Engineer: The target is the ABC transporter Uup C-terminal domain-containing protein from Bacillota: MNNSKDKEYFEQKLEWVKYRIKMLNKIEEKLREMKGLAKYVKDNDLDEEEIQEINTKIDSLREEVVEMDEKSKTFWLDNQ

The starting nanobody, numbered sequentially, is: EVQLVESGGGLVQAGGSLRLSCVASGILLGLFETAWYRQPPGNERDWVATISFSSPEYADSVKGRFTVSRDNAKNTLYLQMNSLEPEDTATYYCWDELYEIWGQGTLVTVSS

Modelled complex:
Amino acid sequence: MNNSKDKEYFEQKLEWVKYRIKMLNKIEEKLREMKGLAKYVKDNDLDEEEIQEINTKIDSLREEVVEMDEKSKTFWLDNQ
Amino acid sequence: EVQLVESGGGLVQAGGSLRLSCVASGILLGLFETAWYRQPPGNERDWVATISFSSPEYADSVKGRFTVSRDNAKNTLYLQMNSLEPEDTATYYCWDELYEIWGQGTLVTVSS
């Protein structure tokens, strides 16, 4: 049993937890932006071009959320 | 105009099947979670099924009998209902979580 290797592993896991929390906070901000845009589309009498432009922006935010979640949800020392 | 429109409800014998559709206008169903709810006569609106980017989720009372799916190209949410029981009698509503919008409902009546 190697105490130095165990210590290094847990120190790295703490850094991953900090990274995951930071990414989850950014994801939350993007979800709020998506909700704000969706509410604007729902609550306003927009023309088709404006609706499509906003929905495209929402879809772009969604892709960023999925990417940030996928990149941060697995600890980098736990190969699965 | 922004709306969800359900269809496919009707009268069906117990043990039968129905497929409900929910067509969206002015919004895109594929961006986040969409769901089916139902309101039995004289009761509150109950959750039935949700679909997002992960595996669909179902209320215990419908697991194995109902299947939710979504066709993003047609901007349509579906609910396939098999092995229908009288307790499934309700008005079924489509819900989009992102836009926070309900459909007007489609009535399903299951006779014994």

Analyst: All structures and binding outcomes here are computed, not measured.

Engineer: What happens with arginine in place of the binder's Leu28 in CDR1, and alanine in place of Tyr99 in CDR3?

Analyst: That scores below the starting design. Leu28 rested against target Asn55, while Tyr99 hydrogen-bonded to it and lay against target Ala38 and Val41. The variant cannot be placed reliably, so its contacts are unknown.

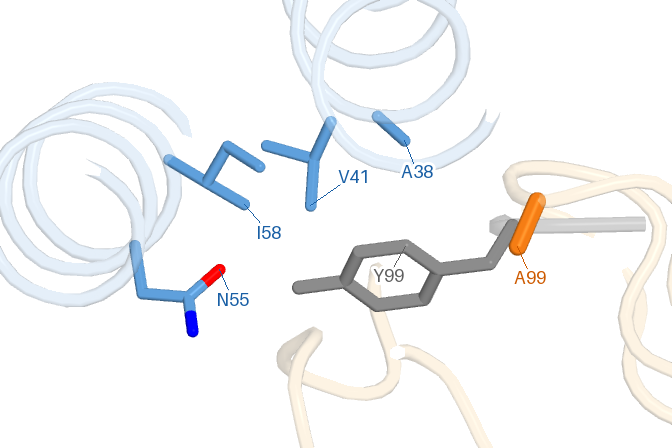
Alanine in place of Tyr99 near target Ala38, Val41 and Asn55, with the old side chain gray, the new orange and the target blue. In every panel, a dashed line is a polar contact in that particular model; a bond that most other predictions lack is treated as absent in the text.

Engineer: And aspartate in place of Ile27 with phenylalanine in place of Leu31, both in CDR1?

Analyst: This is a poorer predicted binder, with an uncertain position. Binder Ile27 grazed target Asn55, and binder Leu31 sat against target Ile58 and Asp59. Either added charge or added bulk could be responsible.

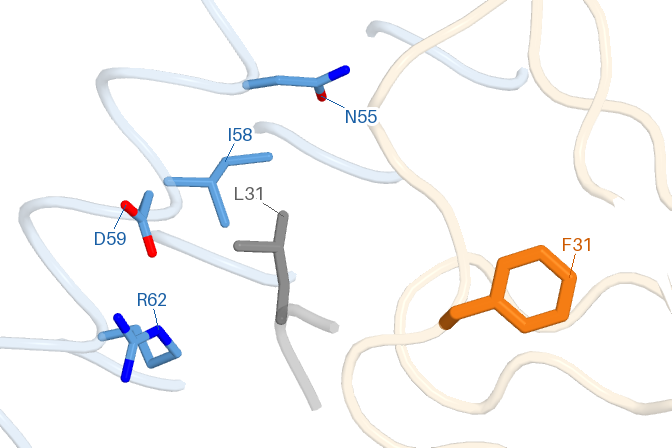
Phenylalanine in place of binder Leu31, overlaid on the earlier pose near target Ile58 and Asp59.

Engineer: What about serine in place of Leu28 and glutamate in place of CDR1's Gly30?

Analyst: The pair is expected to reduce affinity. Serine offers target Asn55 less surface than leucine did. Gly30 brushed target Arg62, which glutamate might attract, but no dependable model supports that pairing.

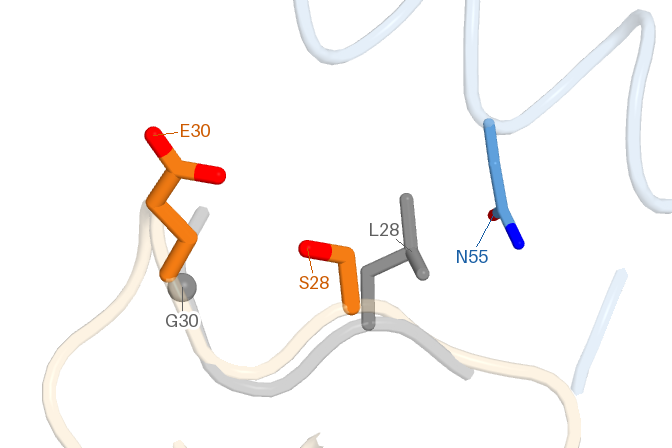
Serine in place of Leu28 and glutamate in place of Gly30, overlaid on the earlier pose near target Asn55.

Engineer: Isoleucine in place of Leu28, with glutamine in place of CDR3's Glu100?

Analyst: It scores below the start, and its placement is unresolved. Isoleucine changes the branching beside target Asn55. Glu100 had a backbone hydrogen bond to target Lys42 and a salt bridge to target Lys35; neutral glutamine cannot form that bridge, which may matter.

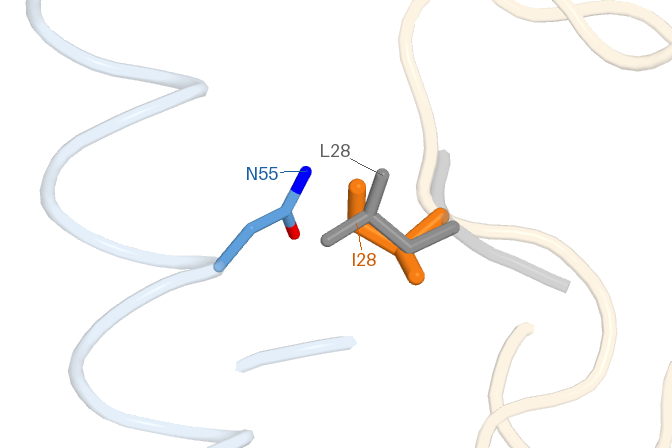
Isoleucine in place of Leu28, overlaid on the earlier pose beside target Asn55.

Engineer: How does isoleucine in place of Tyr99 fare with tryptophan in place of Glu100?

Analyst: They make a poorer predicted binder. Tyrosine's hydroxyl and the charge that paired with target Lys35 both disappear. The model is too uncertain to show any replacement contacts.

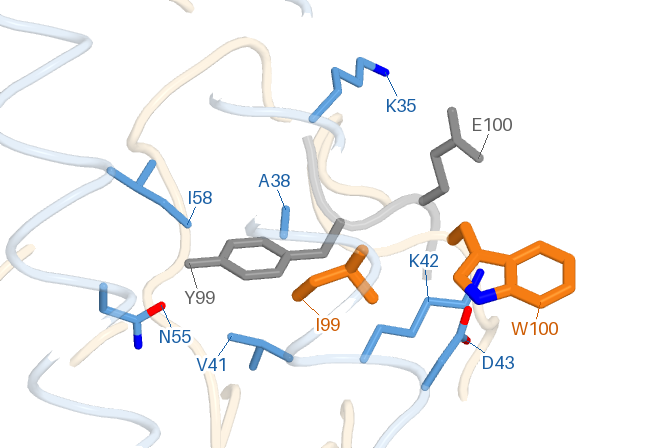
Isoleucine in place of Tyr99 and tryptophan in place of Glu100, overlaid on the earlier pose near target Lys35, Ala38 and Lys42.

Engineer: And tryptophan in place of Tyr99 with proline in place of Glu100?

Analyst: That too is expected to reduce affinity, with no trustworthy placement. Tryptophan is bulkier than the ring that met target Ala38 and Val41, while proline removes the charge and constrains the backbone.

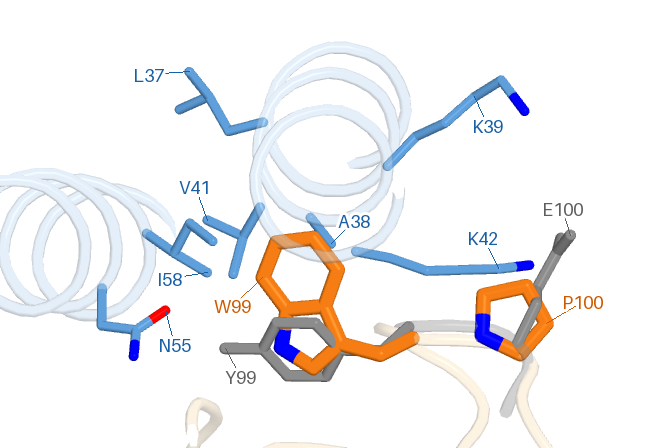
Tryptophan in place of Tyr99 and proline in place of Glu100, overlaid on the earlier pose near target Ala38, Val41 and Lys42.

Engineer: What about leucine in place of Phe32 in CDR1 and phenylalanine in place of Leu98 in CDR3?

Analyst: The variant scores below the start, which remains the best design so far. Phe32 only skimmed target Leu31, while Leu98 nestled against target Met34, Lys35 and Ala38. Both stay hydrophobic, so shape may matter, though the new arrangement is unclear.

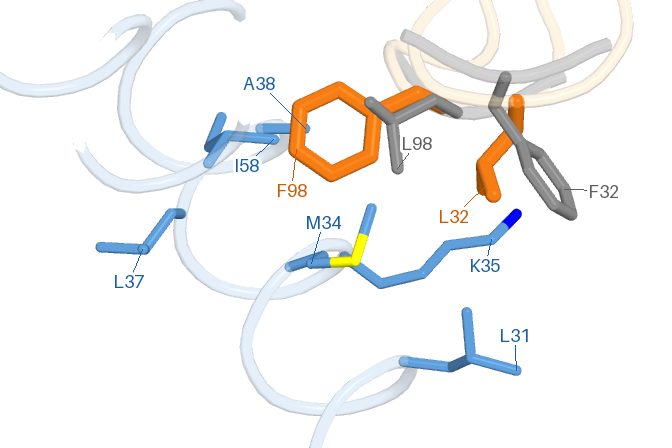
Leucine in place of Phe32 and phenylalanine in place of Leu98, overlaid on the earlier pose near target Leu31, Met34 and Lys35.

Engineer: Now proline in place of Gly30, with alanine in place of Tyr99?

Analyst: This step is expected to enhance affinity greatly, and both substitutions carry forward. The binder shifts. Pro30 lies against target Met34 and Arg62, and Ala99 trades tyrosine's contacts for a backbone hydrogen bond to target Lys42. Binder Ile27 gains target Ala38, Val41 and Ile51, while binder Leu31 leaves target Ile58 and Asp59, and Phe53 leaves target Arg62. Proline may stiffen CDR1 while alanine makes room for Ile27, but neither is tested alone.

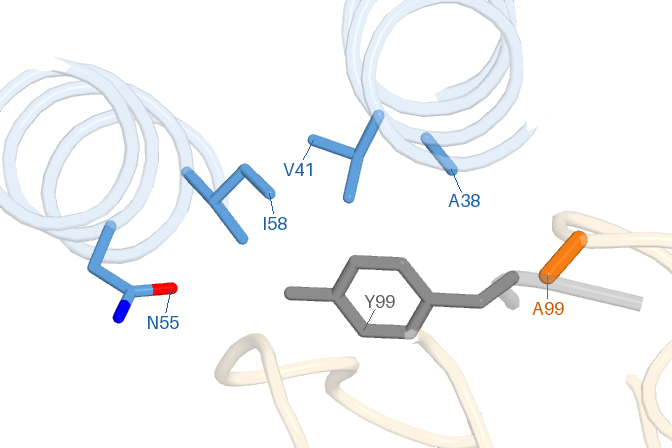
Alanine in place of Tyr99, near target Ala38, Val41, Asn55 and Ile58.

Engineer: From there, isoleucine in place of Phe32 and glutamine in place of CDR2's Phe53?

Analyst: That is a far poorer predicted binder, with no reliable placement. In the shifted pose, Phe32 covered target Leu31, Met34, Arg62, Val65 and Val66. Phe53 met target Leu24, Ile27, Leu31, Val65 and Asp69, its backbone bonding to target Arg20. Smaller or polar side chains probably cover this largely hydrophobic surface less well.

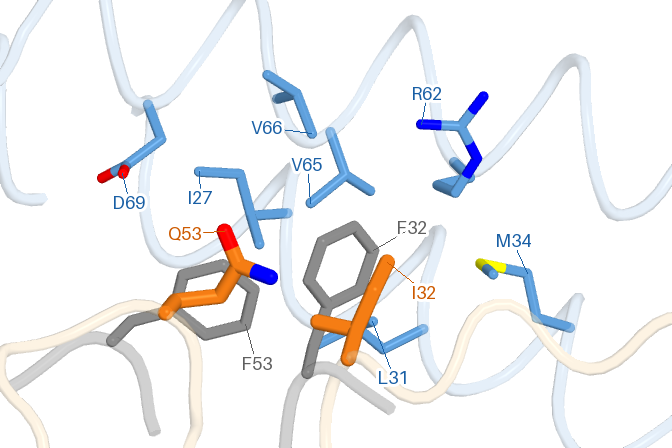
Isoleucine in place of Phe32 and glutamine in place of Phe53, near target Ile27, Leu31, Val65 and Val66.

Engineer: Isoleucine in place of CDR1's Gly26, with leucine in place of Ile27?

Analyst: It scores far below the best design so far. The binder shifts, and Ile26 takes over target Ala38, Val41 and Ile58 from residue 27, which now meets target Asn55 and Asp59. Despite some new contacts, Leu28 loses target Asn55 and Pro30 loses target Met34. The added side chain may push the loop out of register.

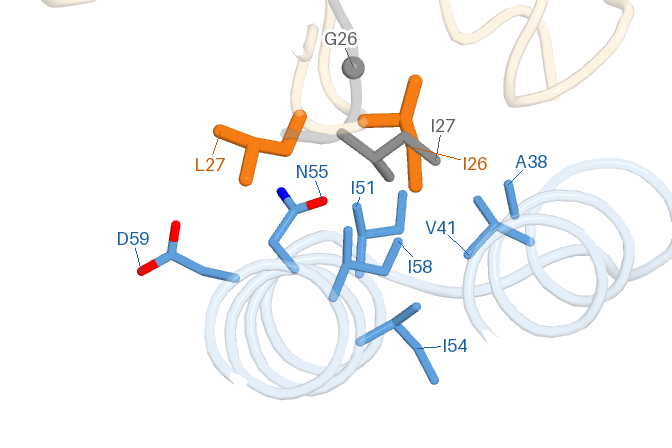
Isoleucine in place of Gly26 and leucine in place of binder Ile27, near target Ala38, Val41, Asn55 and Ile58.

Engineer: What about leucine in place of Ile27 with arginine in place of Leu28?

Analyst: This is a better predicted binder and becomes the best design so far. Leu27 holds target Ala38, Val41 and Ile58. Arg28 keeps leucine's packing and backbone hydrogen bond with target Asn55, and adds a salt bridge to target Asp59. Gly26's backbone also bonds to Asn55, although binder Val2 loses target Val41 and Lys42. The bridge plausibly helps, but both substitutions appeared earlier in lower-scoring pairs, so context seems to matter.

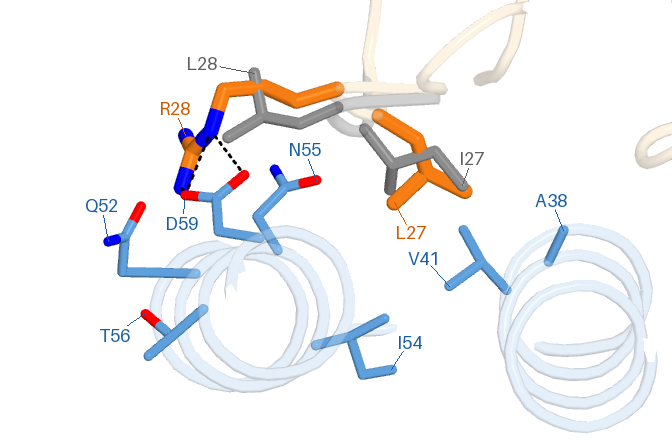
Leucine in place of binder Ile27 and arginine in place of Leu28, near target Ala38, Val41, Asn55 and Asp59.

Engineer: On that design, glutamine in place of Pro30 and valine in place of Phe53?

Analyst: Those are expected to reduce affinity sharply, and the placement becomes uncertain. Glutamine lacks the rigid ring that met target Met34 and Arg62, and valine is probably too short to span target Ile27, Leu31 and Val65.

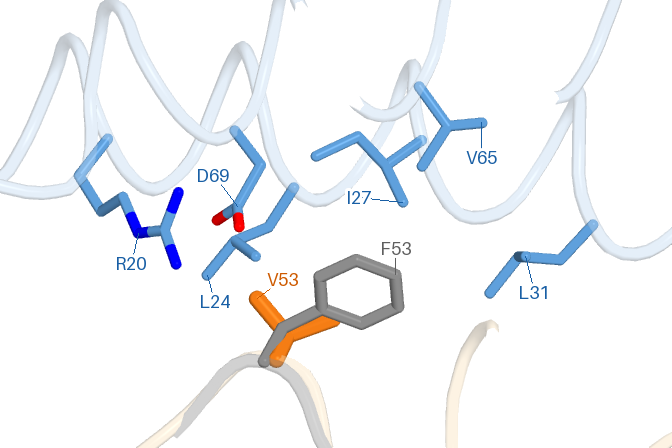
Valine in place of Phe53, overlaid on the earlier pose near target Ile27, Leu31 and Val65.

Engineer: Lysine in place of Arg28, with leucine in place of Pro30?

Analyst: The result scores far below the best design so far. Lys28 keeps target Asn55 but, though positive, misses the bridge to target Asp59. Leu30 makes no lasting contact. Binder Phe32 and framework Asn72 lose target Val66, and Phe53 loses its bond to target Arg20. New contacts from binder Leu31 and Glu97 apparently cannot compensate.

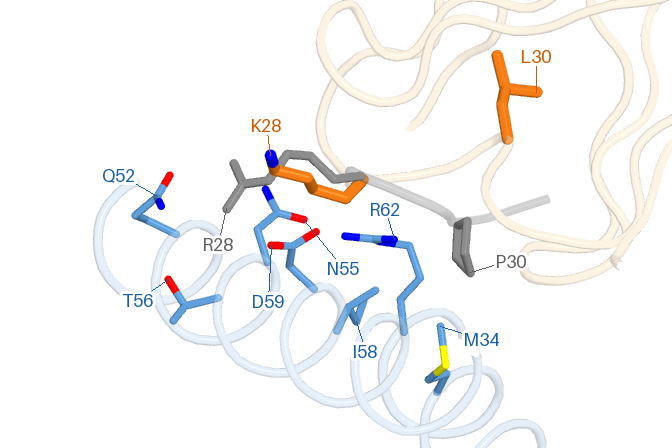
Lysine in place of Arg28 and leucine in place of Pro30, near target Met34, Asn55, Asp59 and Arg62.

Engineer: And tyrosine in place of Gly26 with phenylalanine in place of Leu98?

Analyst: That makes a much poorer predicted binder. Tyr26 keeps the backbone bond to target Asn55 and adds target Val41 and Ile51. Phe98 keeps target Met34 and Lys35 and adds target Leu31. These gains do not explain the drop.

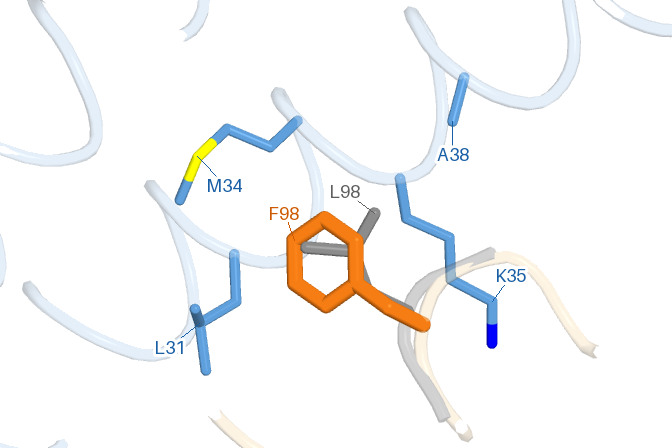
Phenylalanine in place of Leu98, near target Leu31, Met34 and Lys35.

Engineer: Lysine in place of Arg28, with methionine in place of Phe53?

Analyst: The pair is expected to reduce affinity greatly. Lysine again misses target Asp59. Met53 retains target Val65 and Asp69 but loses target Ile27, Leu31 and the bond to Arg20, suggesting that a flexible chain replaces the ring poorly.

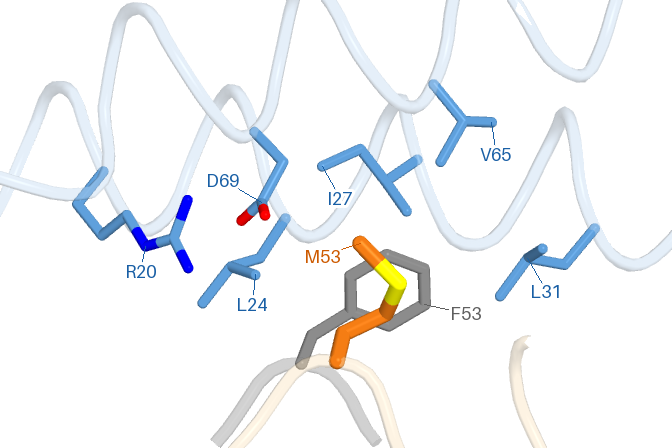
Methionine in place of Phe53, near target Ile27, Leu31, Val65 and Asp69.

Engineer: What about tyrosine in place of Leu27 and threonine in place of Phe32?

Analyst: It scores far below the best design so far, without a credible bound arrangement. Tyrosine may crowd leucine's site at target Ala38, Val41 and Ile58, while small, polar threonine may leave target Leu31, Val65 and Val66 uncovered.

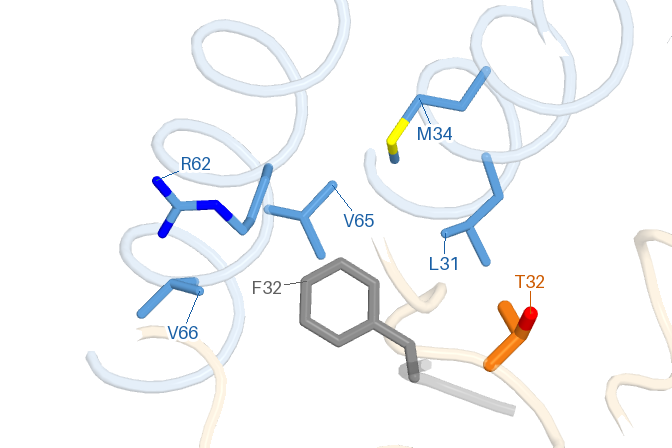
Threonine in place of Phe32, overlaid on the earlier pose near target Leu31, Val65 and Val66.

Engineer: Valine in place of Gly26, with asparagine in place of CDR3's Ile101?

Analyst: This is a far poorer predicted binder. Val26 keeps the backbone bond to target Asn55 and touches target Ile51, and binder Leu29 gains target Ala38. However, Asn101 lacks isoleucine's faint contact with target Lys42, and Ala99 loses its bond there, perhaps loosening CDR3.

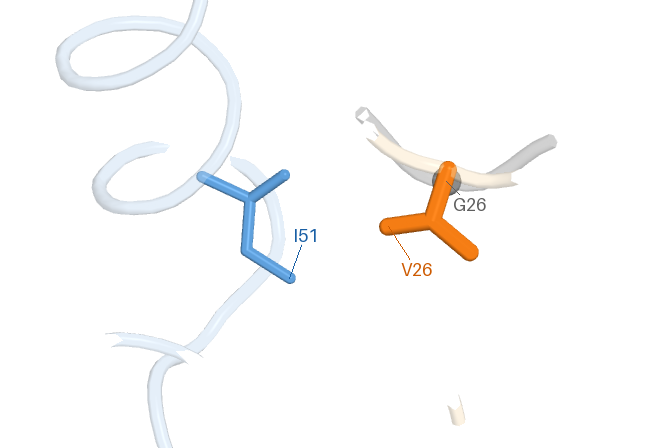
Valine in place of Gly26, beside target Ile51.

Engineer: Which design is best overall?

Analyst: The one carrying Leu27, Arg28, Pro30 and Ala99, a far better predicted binder than the start, with a confidently modelled interface: EVQLVESGGGLVQAGGSLRLSCVASGLRLPLFETAWYRQPPGNERDWVATISFSSPEYADSVKGRFTVSRDNAKNTLYLQMNSLEPEDTATYYCWDELAEIWGQGTLVTVSS

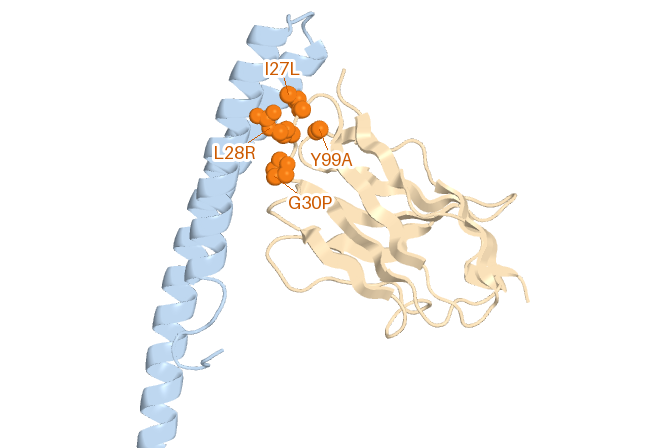
The final complex, with the target pale blue, the binder pale orange and the changed side chains as orange spheres.

Engineer: What does this target want from a binder?

Analyst: The predictions favor hydrophobic coverage of its helices, edged by polar contacts. That means aliphatic binder Leu27 against target Ala38, Val41 and Ile58, rigid Pro30 against target Met34 and Arg62, and aromatic Phe32 and Phe53 over target Leu31 and Val65. Binder Leu98 covers target Met34 and Lys35, while small Ala99 bonds through its backbone to target Lys42. Binder Arg28 and Glu100 pair with target Asp59 and Lys35, respectively.

The predictions disfavor adding a side chain at binder Gly26, using lysine at 28, replacing Pro30 or either phenylalanine, enlarging Leu98, and removing Glu100's charge. Every substitution came paired, so these preferences are inferences, and extra contacts alone do not ensure a better prediction.